Nanobody design against a bacterial zinc ribbon protein

A tyrosine on one helix of the target, a putative zinc ribbon domain-containing protein from bacteria, meets the starting nanobody in two ways: it lies against a phenylalanine of CDR3 and hydrogen bonds to an aspartate of the same loop. Nearby, a helical surface rich in alanine and leucine faces CDR1 and CDR2.

Target sequence: MADKCPSCGSCGMPLEKPEDFALGDVTRAYCRYCTDARGELLPYEQVLETNTRYYVQSQGITPDAATRLAQALLADMPAWRGRH

Starting nanobody: EVQLLESGGGLVQPGGSLRLSCAASGFTLGSYIMSWVRQAPGKGPEWVSGITKRGDETYYAASVKGRFTISRDNSKNTLYLQMNSLRAEDTAVYYCARMGGFGHEGARDPRGQGTLVTVSS

Folding the sequences together gives this model.
């Protein structure tokens, strides 16, 4: 059983529209939120901080749990697997 | 179509127990971190608990720690919340939520319609 659309290789976000992709380029592996203005993957620490902040702010998760959940999210992604 | 369906809510006396279920369809539950969120009447959403993809780590809001247990059965595509020692302040609509990585947007993290838990003497 598979999801219907590709997902960001960094954070797992579904890539449903061209604007979700880095530089709007549907051939790219990462979403616009995990890449800089040149379409290059952001440093791990920045991606981790962004997802941690999202968990705290959007769902009220405690900072410690949000950090651990965001780390678990990223650990299995192609961009980060085996590196953190 | 991605869907989440919560069940198991009801009316229970303080000190009682309930087990909530969340059936997922249209996606593989085991590929995602999952959480439970509740919303009491007249209040904003409050995160309750979270669980890693494999279920090897679980996390709880201070208000429910020691009383609630989150679990998952990925072979059945189902998430659970065991609620013990229920209190009036646990009264809320409970939602399961898929936790994706959205950096700046959570609009694409599906939630179900919720299941009402009422704790009343």
């Amino acid at each position: 059983m598979a999801d219907k659309c590709p997902s960001c290789g960094s954070c797992g976000m579904p890539l449903e529209k061209p604007e979700d992709f880095a530089l709007g380029d549907v051939t790219r592996a990462y979403c616009r939120y995990c890449t800089d203005a040149r379409g290059e993957l952001l440093p791990y620490e920045q991606v981790l901080e962004t997802n941690t902040r999202y968990y705290v702010q959007s769902q009220g998760i405690t900072p410690d749990a949000a950090t651990r959940l965001a780390q678990a999210l990223l650990a299995d992604m192609p961009a980060w697997r085996g590196r953190h | 179509e991605v869907q989440l369906l919560e069940s198991g809510g009801g009316l229970v006396q303080p000190g009682g127990s309930l087990r909530l279920s969340c059936a997922a369809s249209g996606f593989t539950l085991g590929s995602y971190i999952m959480s439970w969120v509740r919303q009491a009447p007249g209040k904003g959403p409050e995160w309750v608990s979270g669980i890693t993809k494999r279920g090897d780590e679980t996390y709880y809001a201070a208000s429910v720690k020691g009383r609630f247990t989150i679990s998952r059965d990925n072979s059945k595509n189902t998430l659970y919340l065991q609620m013990n020692s229920l209190r009036a302040e646990d009264t809320a609509v409970y939602y399961c939520a898929r936790m994706g990585g959205f950096g700046h947007e959570g609009a694409r993290d599906p939630r179900g319609q919720g299941t009402l838990v009422t704790v009343s003497s």

Residues are numbered sequentially along each chain, not by an antibody scheme. Binding has not been measured, and every structure and outcome here is a computed prediction. Each design is made from and compared with the reference, the best design so far, which is initially the starting nanobody.

1. T28M puts a longer, nonpolar side chain in place of a CDR1 threonine that has no lasting contact with the target. The mutation is predicted to be neutral, and the reference is unchanged. Methionine finds no stable partner either, which suggests that this position lies outside the working interface.

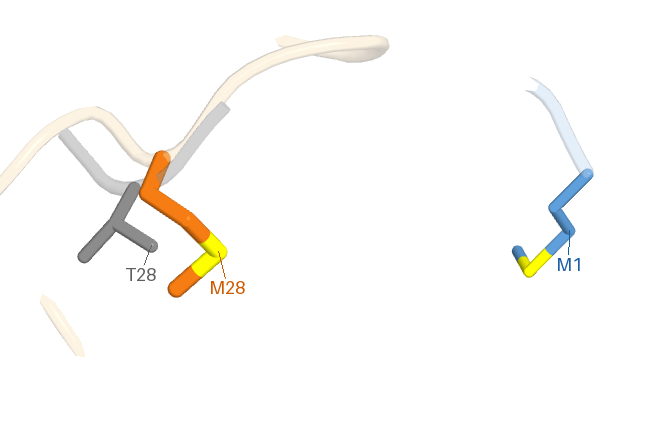
T28M near target M1, with the old side chain in gray, the new one in orange and the target in blue. In every panel, a dashed line is a polar contact in that particular model; the text goes by what most predictions agree on, which may be fewer bonds.

2. G101S adds a small polar side chain to a CDR3 glycine whose backbone hydrogen bonds to that of target C11. The design scores about level with the reference and is not kept. Serine only grazes target Y54 and the backbone bond disappears, so that bond appears dispensable.

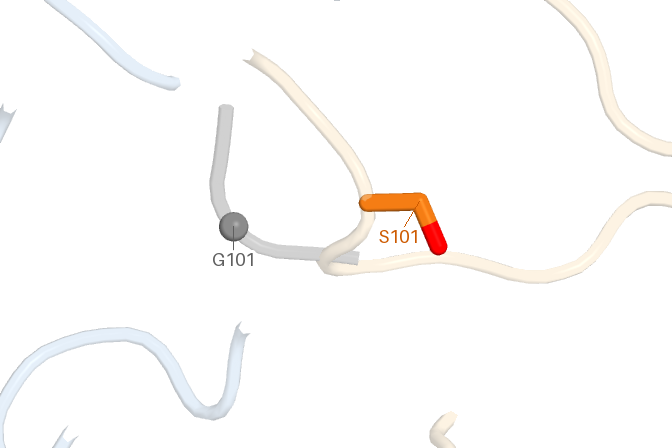
G101S, with the old binder laid onto the new pose and no target residue close enough to draw.

3. G100H changes the neighboring glycine, which only brushes target C11, Y54, Y55 and L73. This mutation is expected to enhance affinity, and the design becomes the reference. Histidine rests against target M13 and P14 and makes a backbone hydrogen bond with Y55, while binder H104 also reaches M13. The ring probably fills space beside the target loop that glycine leaves empty.

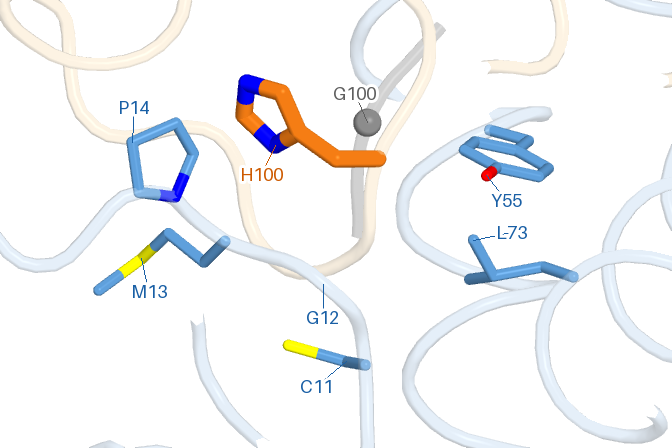
G100H among target C11, G12, M13, P14, Y55 and L73.

4. R108A removes a long, positively charged CDR3 side chain that has no settled partner in this reference. The loss is predicted to be harmless but no improvement, so arginine stays. Alanine makes a backbone hydrogen bond with target E16, while binder H104 leaves target M13. These small changes may offset each other.

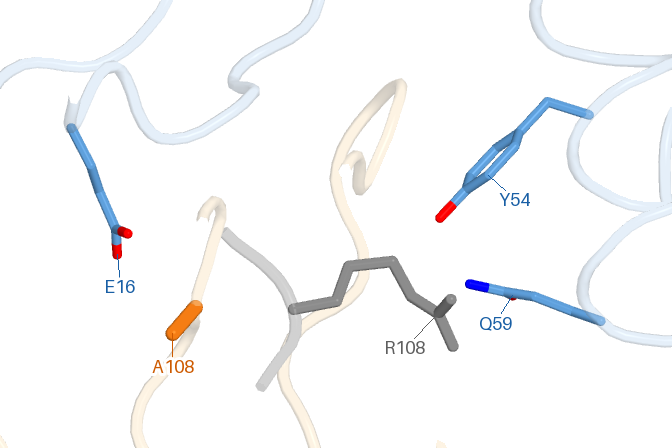
R108A with target E16, Y54 and Q59.

5. M99L/H104Y alters two CDR3 residues, a methionine lying against target Y55 and L69 and a histidine against target M13. The pair is predicted to be beneficial, and both mutations enter the reference. Leucine keeps the same partners, tyrosine lightly touches target Q59, and binder W47 gains contact with target A65. The less flexible leucine may fit this nonpolar patch at a lower entropic cost, but neither mutation can be credited alone.

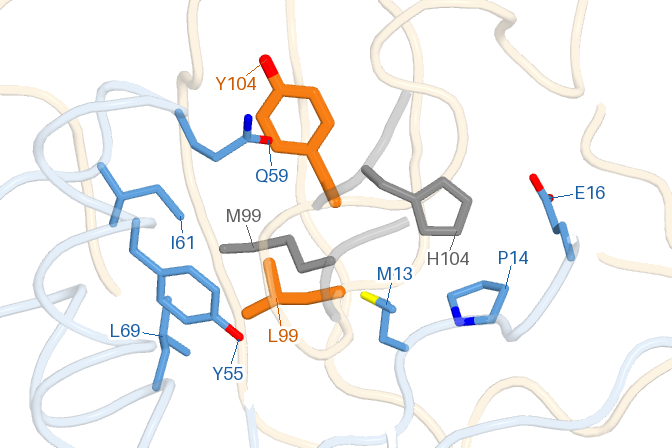
M99L/H104Y with target M13, P14, E16, Y55, Q59, I61 and L69.

6. G101E/F102Y replaces the glycine bonded to the target C11 backbone and the phenylalanine next to it. That phenylalanine sits among target C11, M13, Y33, T50, N51 and Y54, with a backbone hydrogen bond to N51. The design scores below the reference and is dropped. The binder shifts: E101 has no stable partner, Y102 merely skims target Y54, and H100 trades target P14 for Y54. The added charge or hydroxyl may be hard to accommodate in the earlier arrangement.

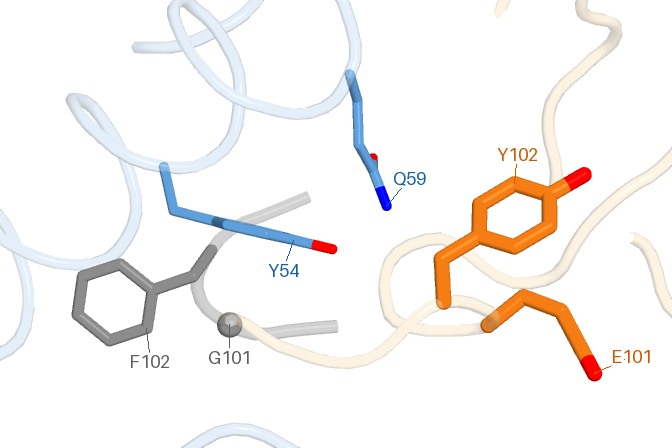
G101E/F102Y near target Y54 and Q59, with the old binder laid onto the new pose.

7. Y59K swaps a CDR2 tyrosine, which covers target A65, R68 and L69, for lysine. It is expected to reduce affinity sharply and is rejected. The binder can no longer be placed reliably, so there are no new contacts to interpret. A likely cause is the loss of a broad ring against the helix, perhaps compounded by a positive charge near target R68.

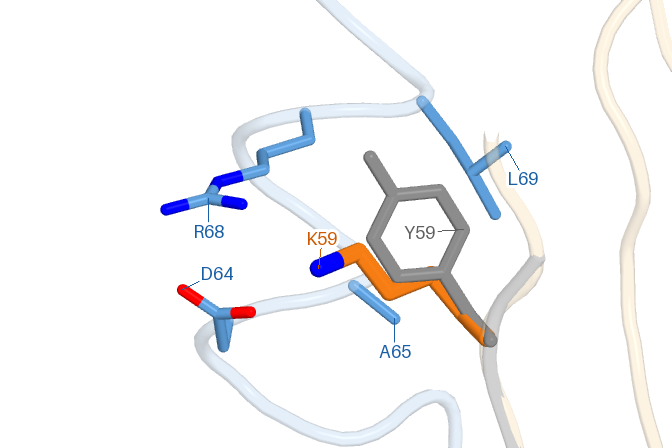
Y59K laid onto the earlier pose, beside target D64, A65, R68 and L69.

8. K53Y/F102V changes a CDR2 lysine that forms a salt bridge with target D76, along with the phenylalanine nestled around target Y33 and Y54. Predicted affinity hardly moves, and neither mutation is kept. Binder Y53 leans on target L73 and hydrogen bonds to its backbone. Valine retains target T50, N51 and Y54, including the backbone bond, but gives up C11, M13 and Y33. Either the lost contacts matter little or the new ones compensate.

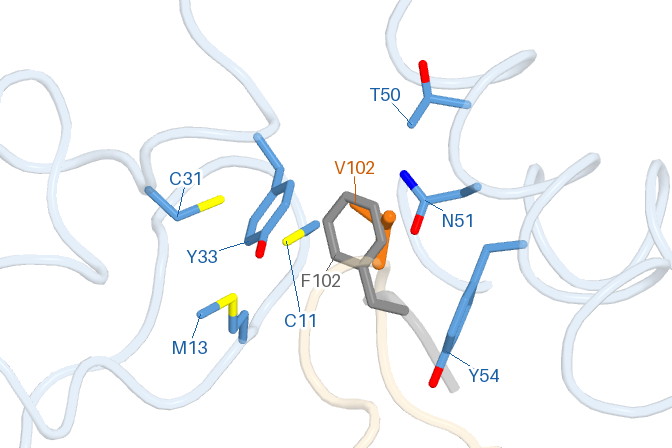
F102V with target C11, M13, C31, Y33, T50, N51 and Y54.

9. L99I/A107K changes the leucine against target Y55 and L69 and a CDR3 alanine with no persistent contact. Together they are predicted to be strongly deleterious, and the reference stands. Isoleucine keeps the same partners and lysine forms salt bridges with target E16 and D20, yet the binder shifts and its G101 and F102 lose target C11. Branching close to the backbone at 99, or the pull of the new charge, may displace the loop. New salt bridges do not guarantee a better design.

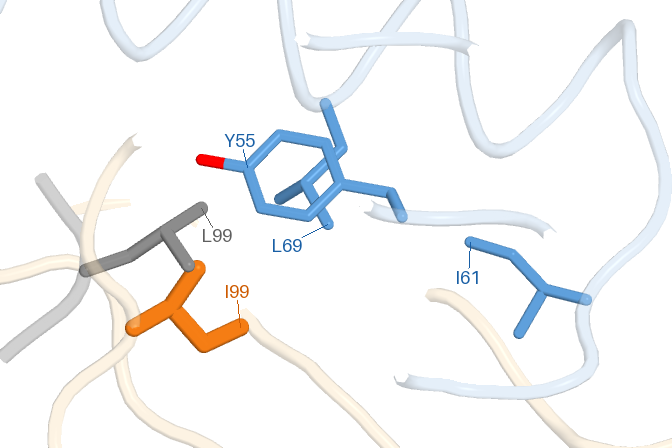
L99I beside target Y55, I61 and L69.

10. L99I/F102H again alters the leucine on target Y55 and L69, now with the phenylalanine that reaches from target C11 to Y54. This combination is expected to hurt and is set aside. In a shifted pose, histidine hydrogen bonds to target N51 and the Y33 backbone, but binder I99 loses target L69 and binder I33 loses target A72. The polar gains may not repay the lost nonpolar packing. Isoleucine at 99 is a suspect shared with design 9, though neither design isolates it.

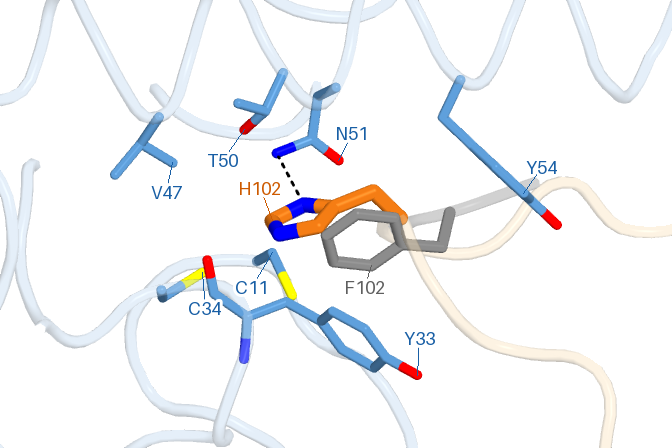
F102H with target C11, Y33, C34, V47, T50, N51 and Y54.

11. I33A trims the CDR1 isoleucine that contacts target A72 and L73. The result scores far below the reference, so isoleucine is retained. No trustworthy binding arrangement emerges for the mutant. A methyl group is probably too short to cover this hydrophobic part of the helix, which points to binder position 33 as an anchor.

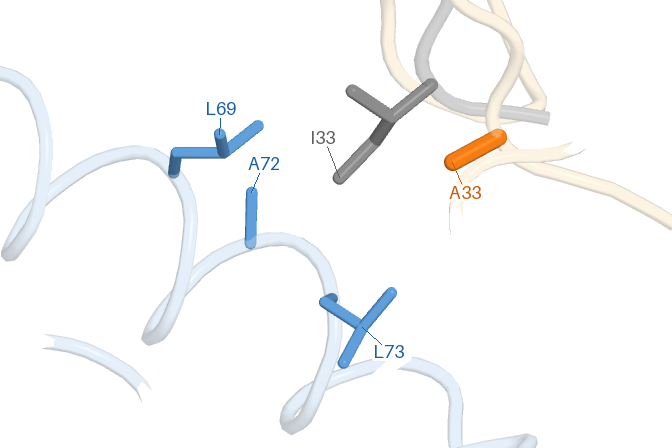
I33A facing target L69, A72 and L73.

12. T52N/Y59A changes two CDR2 residues, a threonine in glancing contact with target A72 and the tyrosine over target A65, R68 and L69. The pair is predicted to be very harmful and is discarded. The placement of the binder is again uncertain. In light of design 7, losing the ring is the likelier cause, although the asparagine may contribute.

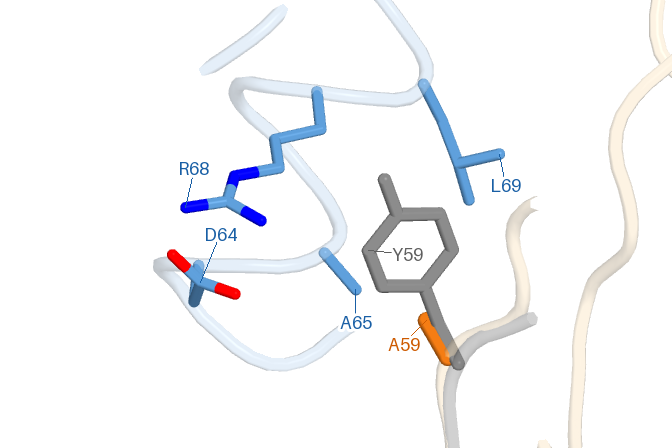
Y59A laid onto the earlier pose, near target D64, A65, R68 and L69.

13. I33L/Y59F reshapes the side chain on target A72 and L73 and removes the hydroxyl from the ring on target A65, R68 and L69. These mutations are expected to help, and both pass into the reference. Leucine additionally reaches target L69, and phenylalanine keeps the partners of tyrosine. Binder E57 gains a salt bridge with target R68, and binder L99 and Y104 reach target Q59 and P14, respectively. Contacts with target C11, and that of binder W47 with target A65, are lost. A closer fit along the helix is a plausible explanation, with the share of each mutation unknown.

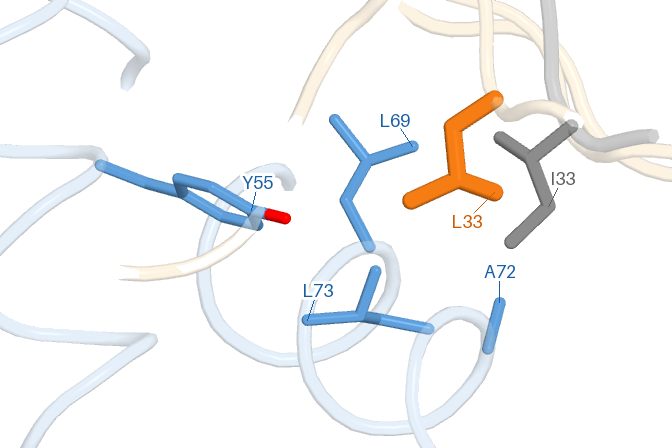
I33L with target Y55, L69, A72 and L73.

14. F102G removes the side chain from a residue that now touches target Y33, T50 and Y54 and makes a backbone hydrogen bond with N51. The mutation is predicted to be neutral, and the reference keeps phenylalanine. Glycine preserves the bond to N51, while binder Y104 gains a backbone bond with target Y54 and binder L33 loses target A72. As design 8 also suggests, this ring seems to contribute less than its many neighbors imply.

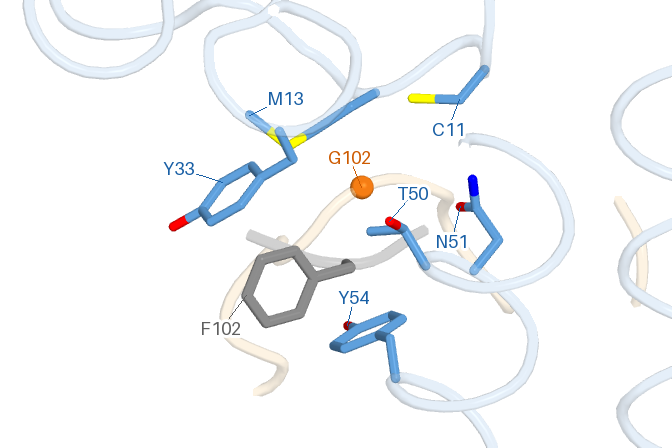
F102G with target C11, M13, Y33, T50, N51 and Y54.

15. F59Y/R108F restores the hydroxyl to the ring on target A65, R68 and L69. It also replaces an arginine that, in this reference, forms salt bridges with target E16 and D20 near the like-charged K17. A large reduction in affinity is expected, and neither mutation is adopted. Tyrosine keeps the helix contacts, while F108 lies against target Q59 and I61. The salt bridge from binder E57 to target R68 disappears, and binder L33 and L99 lose target L69 and Q59, respectively. Lost charge pairing and looser packing may both matter, although arginine was dispensable in the earlier setting of design 4.

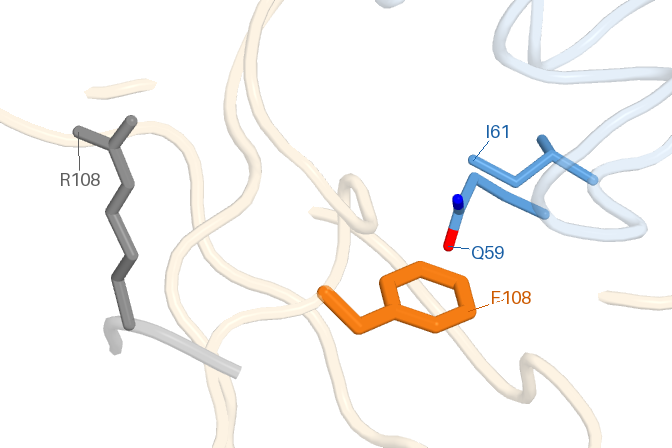
R108F near target Q59 and I61, with the old binder laid onto the new pose.

16. L33I/L99M returns two leucines to their starting identities, the first touching target L69, A72 and L73 and the second target Y55, Q59, I61 and L69. The design scores below the reference, so both leucines stay. Isoleucine no longer reaches L69, methionine misses Q59 and I61, and binder Y104 loses its packing against target E16. Leucine's shape seems to suit one or both positions better than these similarly hydrophobic alternatives.

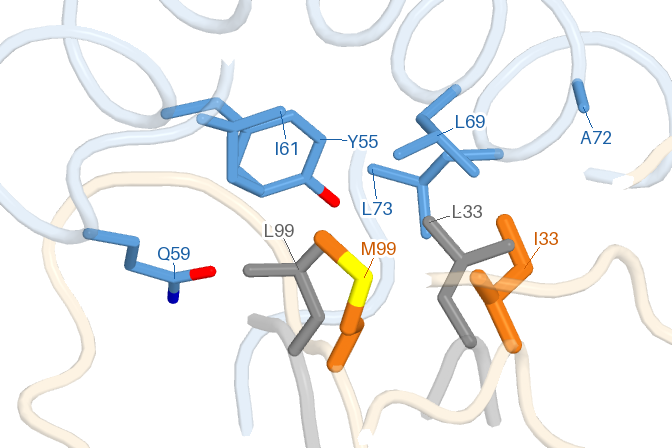
L33I/L99M with target Y55, Q59, I61, L69, A72 and L73.

17. F59Y/G103D adds the hydroxyl to the ring on target A65, R68 and L69, and an acidic side chain to a CDR3 glycine that just brushes target M13 and Y33. The predicted effect is strongly deleterious, and the reference is retained. Tyrosine holds the same partners, and aspartate lies against target Y33 and hydrogen bonds to it. However, binder L33 loses target A72, binder Y104 loses its hydrogen bond to target E16, and binder E57 again parts from target R68. The parallel with design 15 casts suspicion on the hydroxyl, though partly burying an aspartate could also be costly.

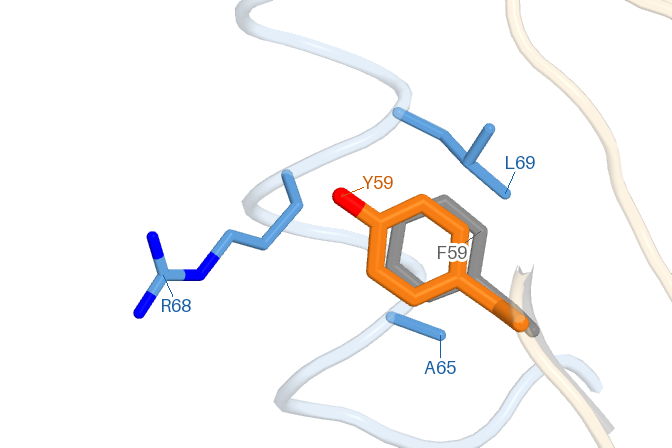
F59Y beside target A65, R68 and L69.

The best design overall is design 13, which carries I33L/Y59F/M99L/G100H/H104Y. It scores far above the starting nanobody, and its interface is predicted with confidence.

Final sequence: EVQLLESGGGLVQPGGSLRLSCAASGFTLGSYLMSWVRQAPGKGPEWVSGITKRGDETFYAASVKGRFTISRDNSKNTLYLQMNSLRAEDTAVYYCARLHGFGYEGARDPRGQGTLVTVSS

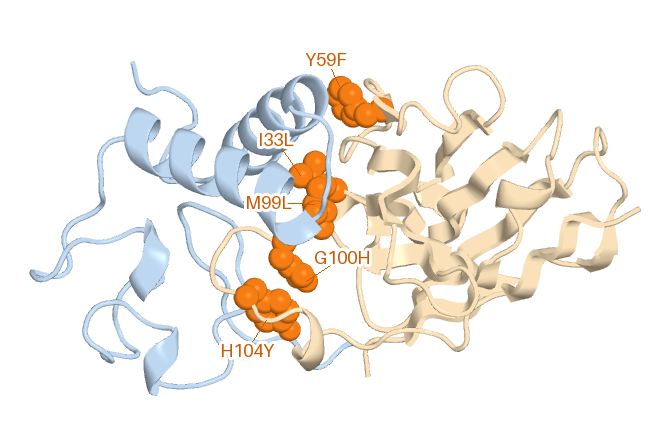
The whole final complex, with the target in pale blue, the binder in pale orange and side chains that differ from the start as orange spheres.

The predictions favor a binder that covers the target helix from A65 to L73 with well-fitted nonpolar side chains. Binder position 33 needs aliphatic bulk and position 59 an aromatic ring, with leucine and phenylalanine the best pairing tried. Leucine at binder position 99 extends this surface to target Y55 and I61. Histidine at 100, the only mutation predicted to help when made alone, reaches target P14 and Y55. Around this core, binder Y104 meets target M13, P14 and E16, binder E57 pairs with target R68, and binder R108 with target E16 and D20, although the separate value of these contacts is not established.

The predictions disfavor alanine at binder position 33 and lysine or, probably, alanine at 59. Combinations containing L99I or a return to Y59 also fare poorly, as do those with an acidic residue at 101 or 103. By contrast, the binder tolerates methionine at 28, serine at 101 and a smaller residue at 102. Extra polar contacts in CDR3 appear to be a poor trade when they come with a shifted pose or looser packing on the helix.